The target is ribosomal protein L7/L12 from Allokutzneria, possibly just one domain of it: MKIVPEGCDEFDVILLDAPGPRTPTLRIIREVTGWSIAEAREKIDNTPVLLLEATRKWRADQLKRRLADVGAKAEVRASE

The starting nanobody, numbered sequentially like the target: QVQLQESGGGLVQAGGSLKLSCTASGLNFIIKEMGWFRQIARKKREFVASIRVRRPIINYLDSVKGRFIISRDDAKNTLYLQMNSLKPEDTAVYYCAALVYQLSGGEISKTEYWGQGTQVTVSS

Here is the predicted structure of the unmutated complex.
Amino acid sequence: MKIVPEGCDEFDVILLDAPGPRTPTLRIIREVTGWSIAEAREKIDNTPVLLLEATRKWRADQLKRRLADVGAKAEVRASE
Amino acid sequence: QVQLQESGGGLVQAGGSLKLSCTASGLNFIIKEMGWFRQIARKKREFVASIRVRRPIINYLDSVKGRFIISRDDAKNTLYLQMNSLKPEDTAVYYCAALVYQLSGGEISKTEYWGQGTQVTVSS
Repeated sequence: MKIVPEGCDEFDVILLDAPGPRTPTLRIIREVTGWSIAEAREKIDNTPVLLLEATRKWRADQLKRRLADVGAKAEVRASE
Repeated sequence: QVQLQESGGGLVQAGGSLKLSCTASGLNFIIKEMGWFRQIARKKREFVASIRVRRPIINYLDSVKGRFIISRDDAKNTLYLQMNSLKPEDTAVYYCAALVYQLSGGEISKTEYWGQGTQVTVSS
């Protein structure tokens, strides 16, 4: 029998908008995605962007908070 | 709305190859996952292959492993299915499907889209 851990759902993080200064947003995004600066810049100009897929809730919530702190809007959604 | 356009189907002899393509177009969307399904006559539509875009995980139907190769060109928003060593039992209508996040009016929603299908016929 396979036991599903309690509260262990997977989550996606979607960037909806990044209207503030770009440098801090790019730094955060590149850290979590590994994208080049050119790719990251293009992505934030073409929202929505799927930043993380099927990650733990605590990591998704942390990314959303970090982005909000620099003026970017993201949403966390269940992967399934 | 998002539209999926398949191409590359046709008639081929057993042992032959075909490459299917599926291009996604539309506004304010990002693809989470794409895949191929097939409808064999008088049977339920069955999963063939899929690829998750951001966290790349590839899955195949057991009976096509080693013969079919799914791939994607992110810049073109295009999904491919290279079908090798084709068998008569691969004869089906092949459908492209995509699961996307779509932004509308400041809201994000998860929506599933399907293509119209492309016929693949493998003769003995």

Every structure and binding effect described here is computed, and none is measured.

Does the variant with Phe29 to Tyr and Gly106 to Pro show enhanced predicted affinity over the starting design?

Prediction: No, diminished. The binder's Phe29 in CDR1 only grazes target Pro48, and its Gly106 in CDR3 grazes target Leu16 and Lys73. Neither replacement keeps a steady contact. Elsewhere, binder Arg55 loses a backbone hydrogen bond to target Glu53, while binder Tyr101 and Ile108 lose packing on target Leu50 and Ile14, respectively. Peripheral mutations may thus disturb the loops that do the binding.

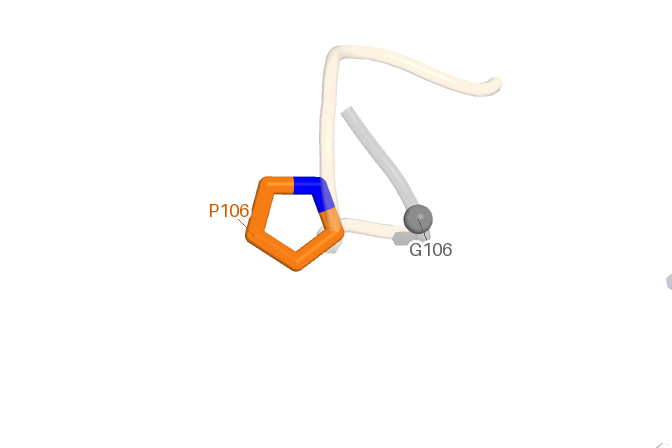
Gly106 to Pro, with the old side chain gray and the new one orange; target residues, blue in these close-ups, are too distant to appear here. Here and below, any dashes link polar atoms that lie close in one sampled model; the discussion ignores those that don't recur across predictions.

Are Tyr101 to Arg and Lys110 to Arg bad news for predicted binding?

Prediction: Yes, binding suffers badly. Both positions are in CDR3. Tyr101 hydrogen-bonds to target Asp12 and packs against it and target Ile14, Leu50 and Arg77. Lys110 hydrogen-bonds to the target backbone from Ala78 to Glu80. The variant has no reliable pose, so its contacts are unknown, but arginine at 101 would put a positive charge beside greasy side chains and the target's own arginine.

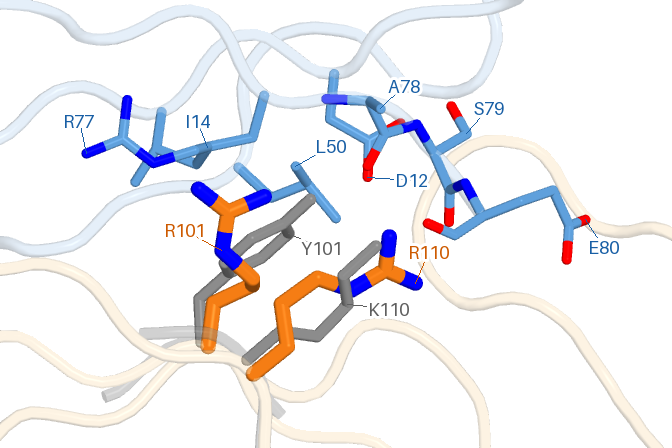
Tyr101 to Arg and Lys110 to Arg, overlaid on the earlier pose, with target Asp12, Ile14, Leu50 and Arg77 to Glu80.

Do Asn28 to Tyr, Ile31 to Val and Tyr101 to Arg reduce the binder's predicted affinity?

Prediction: Yes, affinity seems to decrease sharply. In CDR1, Asn28 only brushes target Thr47 and Pro48, and Ile31 brushes target Leu50. Again no trustworthy pose emerges. Tyr101 has the most contacts to lose, making it the natural suspect, though it is not changed alone.

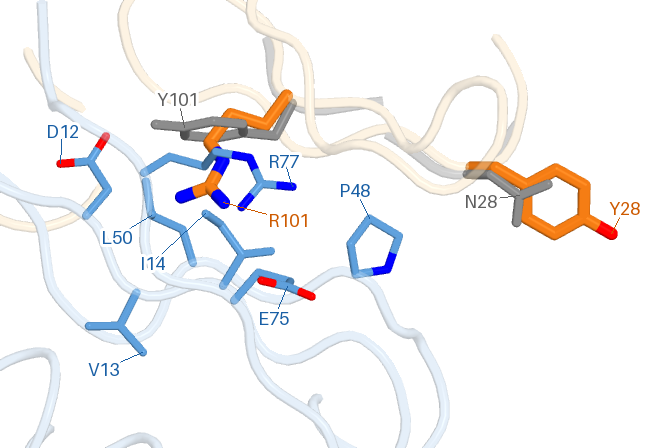
Tyr101 to Arg and Asn28 to Tyr, superimposed on the earlier pose, with target Asp12, Ile14, Pro48, Leu50 and Arg77.

Where does the variant with Arg55 to Tyr, Leu103 to Asn and Lys110 to Arg belong: predicted stronger binder, weaker binder, or no change?

Prediction: Much weaker binder. Arg55 in CDR2 forms a salt bridge with target Glu10 and hydrogen-bonds to the backbone of target Glu53 and Ala54. Leu103 in CDR3 rests on target Pro48. Tyrosine cannot supply that salt bridge, and asparagine offers little nonpolar surface, but without a dependable pose these explanations remain guesses.

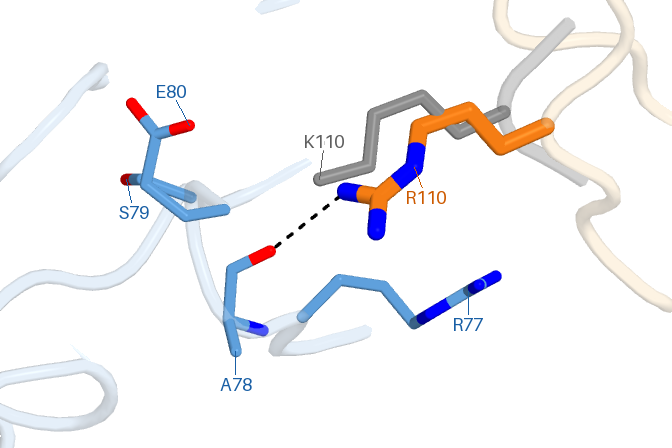
Lys110 to Arg, with target Arg77, Ala78, Ser79 and Glu80.

Would you expect Ile30 to Leu, Tyr101 to Arg and Ile108 to Leu to improve, impair or maintain binding?

Prediction: They likely impair it severely. Ile30 in CDR1 packs on target Pro48 and Leu50, and Ile108 covers target Ile14, Leu16, Pro48, Glu75 and Arg77. The variant cannot be placed confidently. Both leucines preserve size and hydrophobicity, so suspicion returns to Arg101.

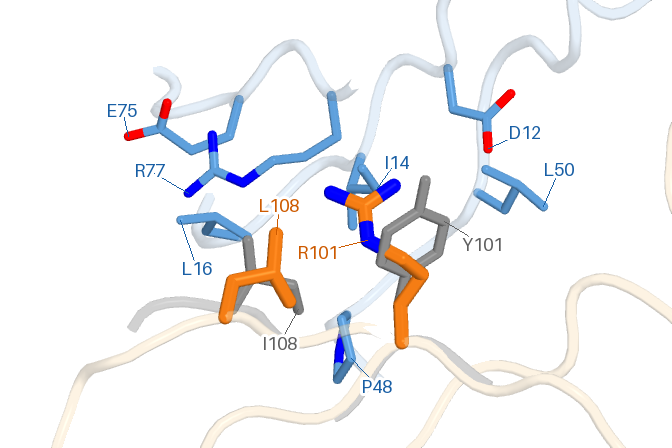
Tyr101 to Arg and Ile108 to Leu, overlaid on the earlier pose, with target Asp12, Ile14, Leu16, Leu50 and Arg77.

Would Tyr101 to Val and Leu103 to Val make the binder better?

Prediction: Probably not; it looks far worse. No convincing pose is found, even without an added charge. Valine is short, so it may fail to span target Asp12, Ile14, Leu50 and Arg77 from position 101, or to reach target Pro48 from 103.

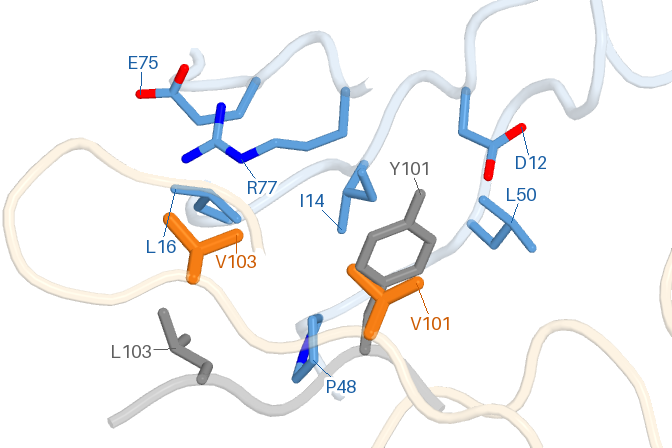
Tyr101 to Val and Leu103 to Val, placed on the earlier pose, with target Asp12, Ile14, Pro48, Leu50 and Arg77.

Does the variant with Arg54 to Leu, Ile108 to Leu and Lys110 to Arg show enhanced predicted affinity over the best design so far, still the starting one?

Prediction: Yes, enhanced, and all three mutations carry forward. Arg54 in CDR2 lies across target Thr33, Trp35 and Leu50 to Glu53, making backbone hydrogen bonds. Leu54 simply packs on target Leu50 and Leu52, a plausible match of nonpolar surfaces. Leu108 lets go of target Pro48 but adds a backbone hydrogen bond to target Arg77. Arg110 keeps the bond to target Ala78 and forms a salt bridge with target Glu80. The gain comes despite binder Arg55 losing its backbone hydrogen bonds, and no single mutation can claim it. Leu108 and Arg110 also appear in earlier, much poorer variants, so a poor combination does not condemn each member.

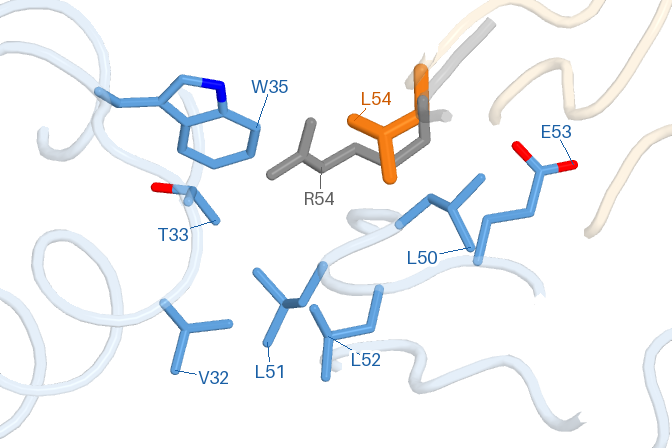
Arg54 to Leu, with target Thr33, Trp35 and Leu50 to Glu53.

Are Ile30 to Val and Arg55 to Leu bad news for predicted binding?

Prediction: No, good news: binding rises, and both mutations are kept. Val30 retains target Pro48 and Leu50 and adds Val49. In the best design so far, Arg55 sits near target Arg59; leucine packs on target Glu53 instead, perhaps relieving repulsion. Elsewhere, binder Lys32 gains packing on that glutamate as binder Arg52 loses it, and binder Asp74 forms a salt bridge with target Lys43.

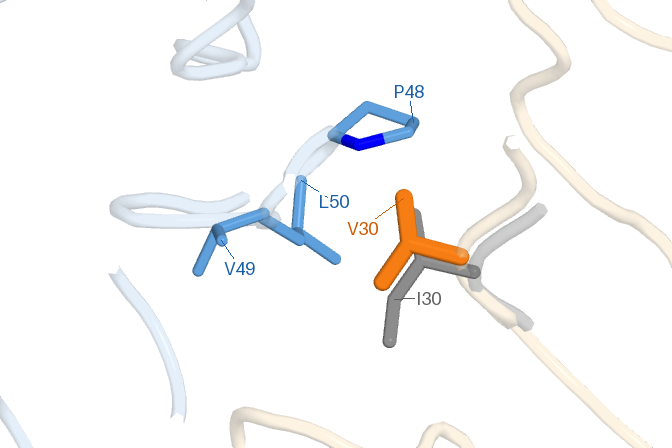
Ile30 to Val, with target Pro48, Val49 and Leu50.

Do Phe29 to Tyr and Leu103 to Tyr reduce the binder's predicted affinity?

Prediction: No, affinity seems steady, and neither mutation is adopted. Tyr29 skims target Pro48 just as phenylalanine does. Tyr103 keeps leucine's packing on target Leu16 and Pro48 and adds a hydrogen bond to target Lys73. That bond brings no evident gain, perhaps because water serves the lysine equally well.

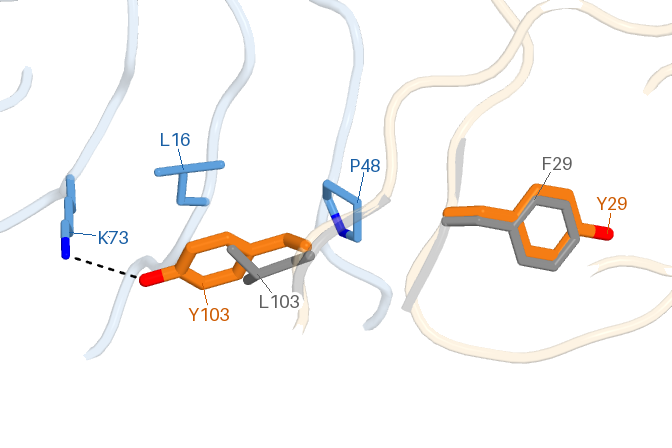
Leu103 to Tyr and Phe29 to Tyr, with target Leu16, Pro48 and Lys73.

Which bin suits Leu54 to Glu, Leu55 to Pro and Leu108 to Ala: predicted stronger binder, weaker binder, or no change?

Prediction: Much weaker binder. No reliable pose remains, and each mutation offers a possible reason. Glu54 brings a charge to the target's Leu50 to Leu52 stretch, Pro55 constrains the CDR2 backbone, and Ala108 removes most of the side chain covering target Ile14 and Leu16.

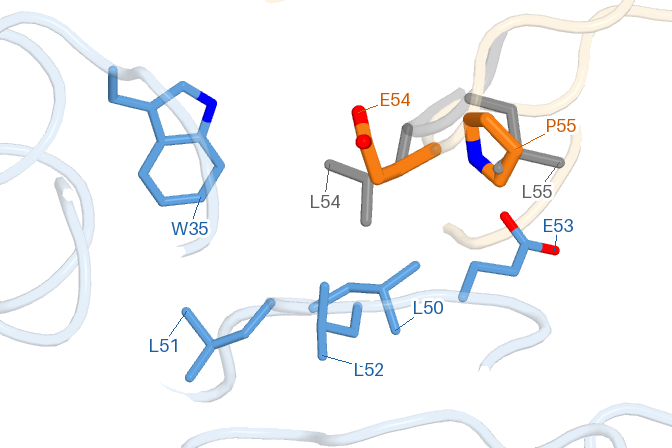
Leu54 to Glu and Leu55 to Pro, overlaid on the earlier pose, with target Trp35 and Leu50 to Glu53.

Are Tyr101 to Phe, Leu103 to Lys and Leu108 to Val expected to improve, impair or maintain binding?

Prediction: They likely impair it greatly. Phe101 keeps the ring's packing but cannot hydrogen-bond to target Asp12. Lys103 stays on target Pro48 and trades packing on target Leu16 for a bond to its backbone. Val108 no longer reaches target Ile14. A new backbone hydrogen bond from binder Gly106 to target Lys73 does not compensate. The missing hydroxyl and the reduced nonpolar coverage could both matter.

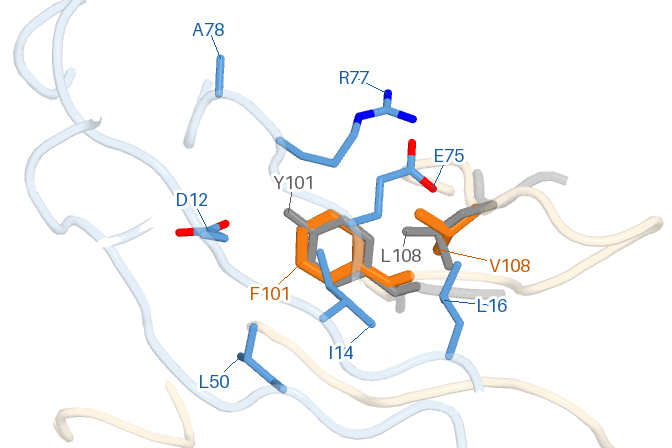
Tyr101 to Phe and Leu108 to Val, with target Asp12, Ile14, Leu16, Leu50 and Arg77.

Would Pro56 to Gly and Leu99 to Lys make the binder better?

Prediction: Probably, yes, and both join the best design so far. Position 56 in CDR2 has no steady target contact before or after. Position 99 in CDR3 goes from none to a faint touch on target Glu80, while binder Lys32 loses packing on target Glu53. These contacts do not explain the gain, though a more flexible CDR2 or attraction between Lys99 and the glutamate might contribute.

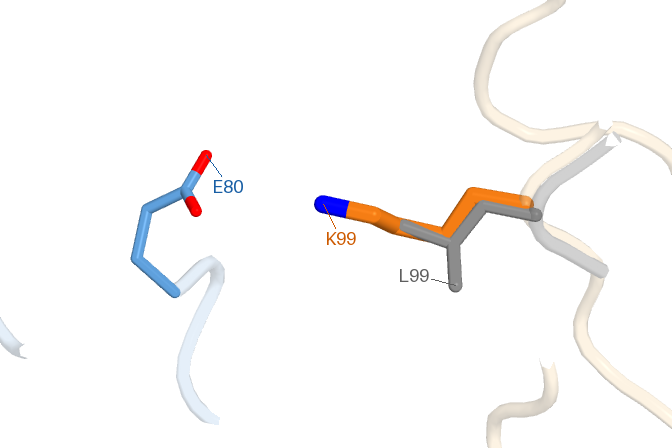
Leu99 to Lys, with target Glu80.

Does the variant with Lys32 to Leu, Leu54 to His and Leu55 to Arg show enhanced predicted affinity over the best design so far?

Prediction: No, greatly diminished. Lys32 in CDR1 forms salt bridges with target Asp12 and Glu53 and hydrogen-bonds to target Ser79; leucine keeps only its packing on target Leu50. His54 touches target Leu50 and Glu53 but gives up Leu51 and Leu52, while Arg55 packs on target Glu53 as leucine does. Binder Val30, Tyr101 and Leu103 also shed packing. Losing the lysine's polar network is a likely contributor.

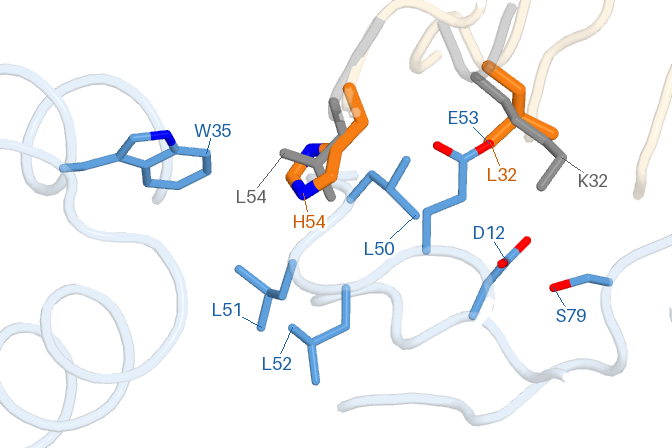
Leu54 to His and Lys32 to Leu, with target Asp12, Leu50 to Glu53 and Ser79.

Are Phe29 to Met, Arg52 to Leu and Tyr101 to Arg bad news for predicted binding?

Prediction: Yes, binding suffers heavily. Phe29 hardly meets the target, but Arg52 in CDR2 has a salt bridge to target Glu53 that leucine cannot make. As in every variant carrying Arg101, no credible pose appears, so the separate cost of losing Arg52 is unknown.

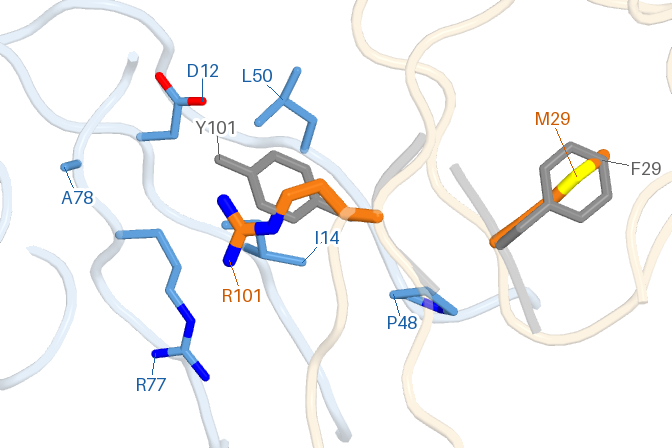
Tyr101 to Arg and Phe29 to Met, superimposed on the earlier pose, with target Asp12, Ile14, Pro48, Leu50 and Arg77.

Do Tyr101 to Leu and Leu103 to Glu reduce the binder's predicted affinity?

Prediction: Yes, affinity seems to decrease steeply. Of tyrosine's four partners, Leu101 retains only target Ile14. Glu103 scarcely touches target Leu16 and Pro48, which have little to offer a carboxylate. Binder Lys32 also loses its salt bridge to target Glu53, and binder Arg110 ends up near the like charge of target Arg77, suggesting wider disruption.

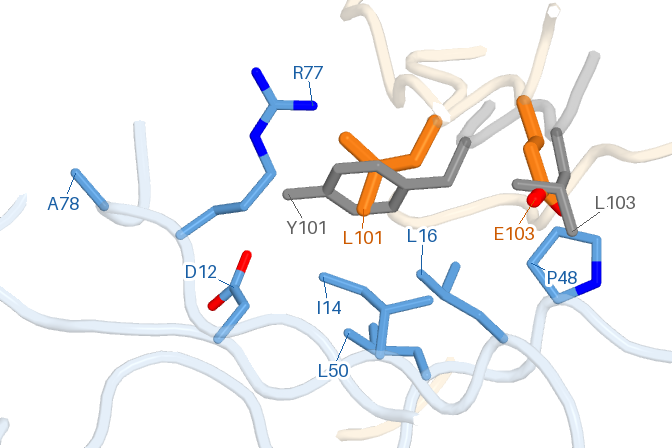
Tyr101 to Leu and Leu103 to Glu, with target Asp12, Ile14, Leu16, Pro48, Leu50 and Arg77.

How would you sort Asn28 to Gly with Lys32 to Pro: predicted stronger binder, weaker binder, or no change?

Prediction: Much weaker binder. Gly28 brushes target Thr47 and Pro48 as asparagine does. Pro32 only grazes target Leu50 and Glu53, forfeiting both salt bridges and the bonds to target Ser79. Binder Val30 also slips off target Val49 and Leu50. Both variants lacking Lys32 fare badly, which suggests its charge and reach matter.

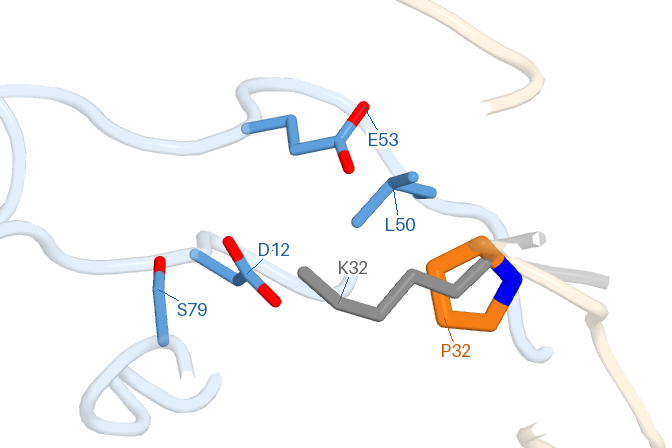
Lys32 to Pro, with target Asp12, Leu50, Glu53 and Ser79.

What is your estimate for Leu55 to Phe and Tyr101 to Val: do they improve, impair or maintain binding?

Prediction: They likely impair it severely. Phe55 loses leucine's hold on target Glu53 and finds no steady replacement. Val101 touches only target Ile14. Binder Val30, Lys32 and Leu103 each lose a packing contact, and binder Arg110 again nears target Arg77. The resemblance to the Leu101 variant suggests that tyrosine helps seat its neighbours.

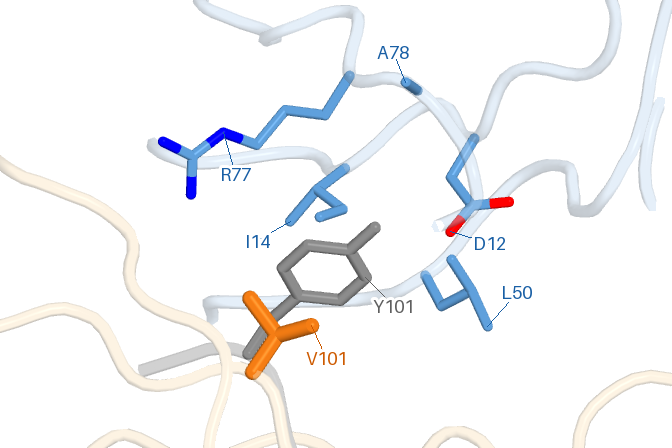
Tyr101 to Val, with target Asp12, Ile14, Leu50, Arg77 and Ala78.

The best design overall carries Ile30 to Val, Arg54 to Leu, Arg55 to Leu, Pro56 to Gly, Leu99 to Lys, Ile108 to Leu and Lys110 to Arg. It is predicted to bind far better than the start, with a confidently modelled interface: QVQLQESGGGLVQAGGSLKLSCTASGLNFVIKEMGWFRQIARKKREFVASIRVLLGIINYLDSVKGRFIISRDDAKNTLYLQMNSLKPEDTAVYYCAAKVYQLSGGELSRTEYWGQGTQVTVSS

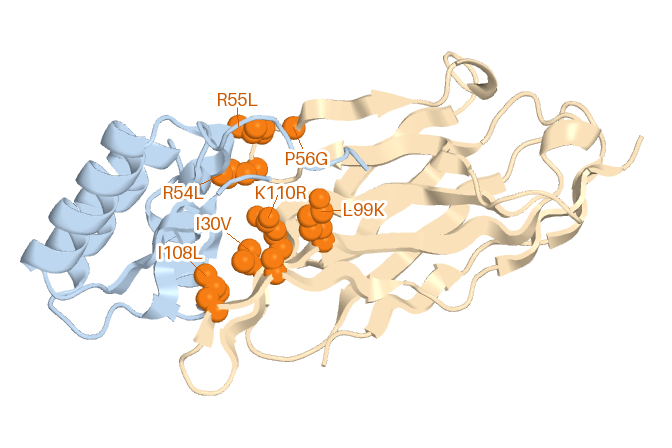
The final complex, with the target pale blue, the binder pale orange and side chains that differ from the start as orange spheres.

What, then, does this target want from a binder? The predictions favor nonpolar side chains over its largely hydrophobic patch: binder Val30 on target Pro48 to Leu50, Leu54 on target Leu50 to Leu52, and Leu108 on target Ile14 and Leu16. Binder position 103 takes leucine or tyrosine against target Leu16 and Pro48. At binder position 101, they favor tyrosine, whose ring packs while its hydroxyl can bond to target Asp12. Every variant replacing it fares far worse, though always alongside other mutations.

Around that patch, the predictions favor positive residues facing acidic or backbone partners: binder Lys32 for target Asp12, Glu53 and Ser79, Arg52 for target Glu53, and Arg110 for the backbone of target Ala78 and Ser79. Leucine appears to suit binder position 55, where arginine can approach target Arg59. Binder Gly56 and Lys99 are favored as a pair, for reasons that remain unclear. The predictions argue against replacing Tyr101 or Lys32, shortening Leu108, or putting charges at binder positions 54 and 103. Proline appears only in poorer variants when introduced at 32, 55 or 106, so it too warrants caution.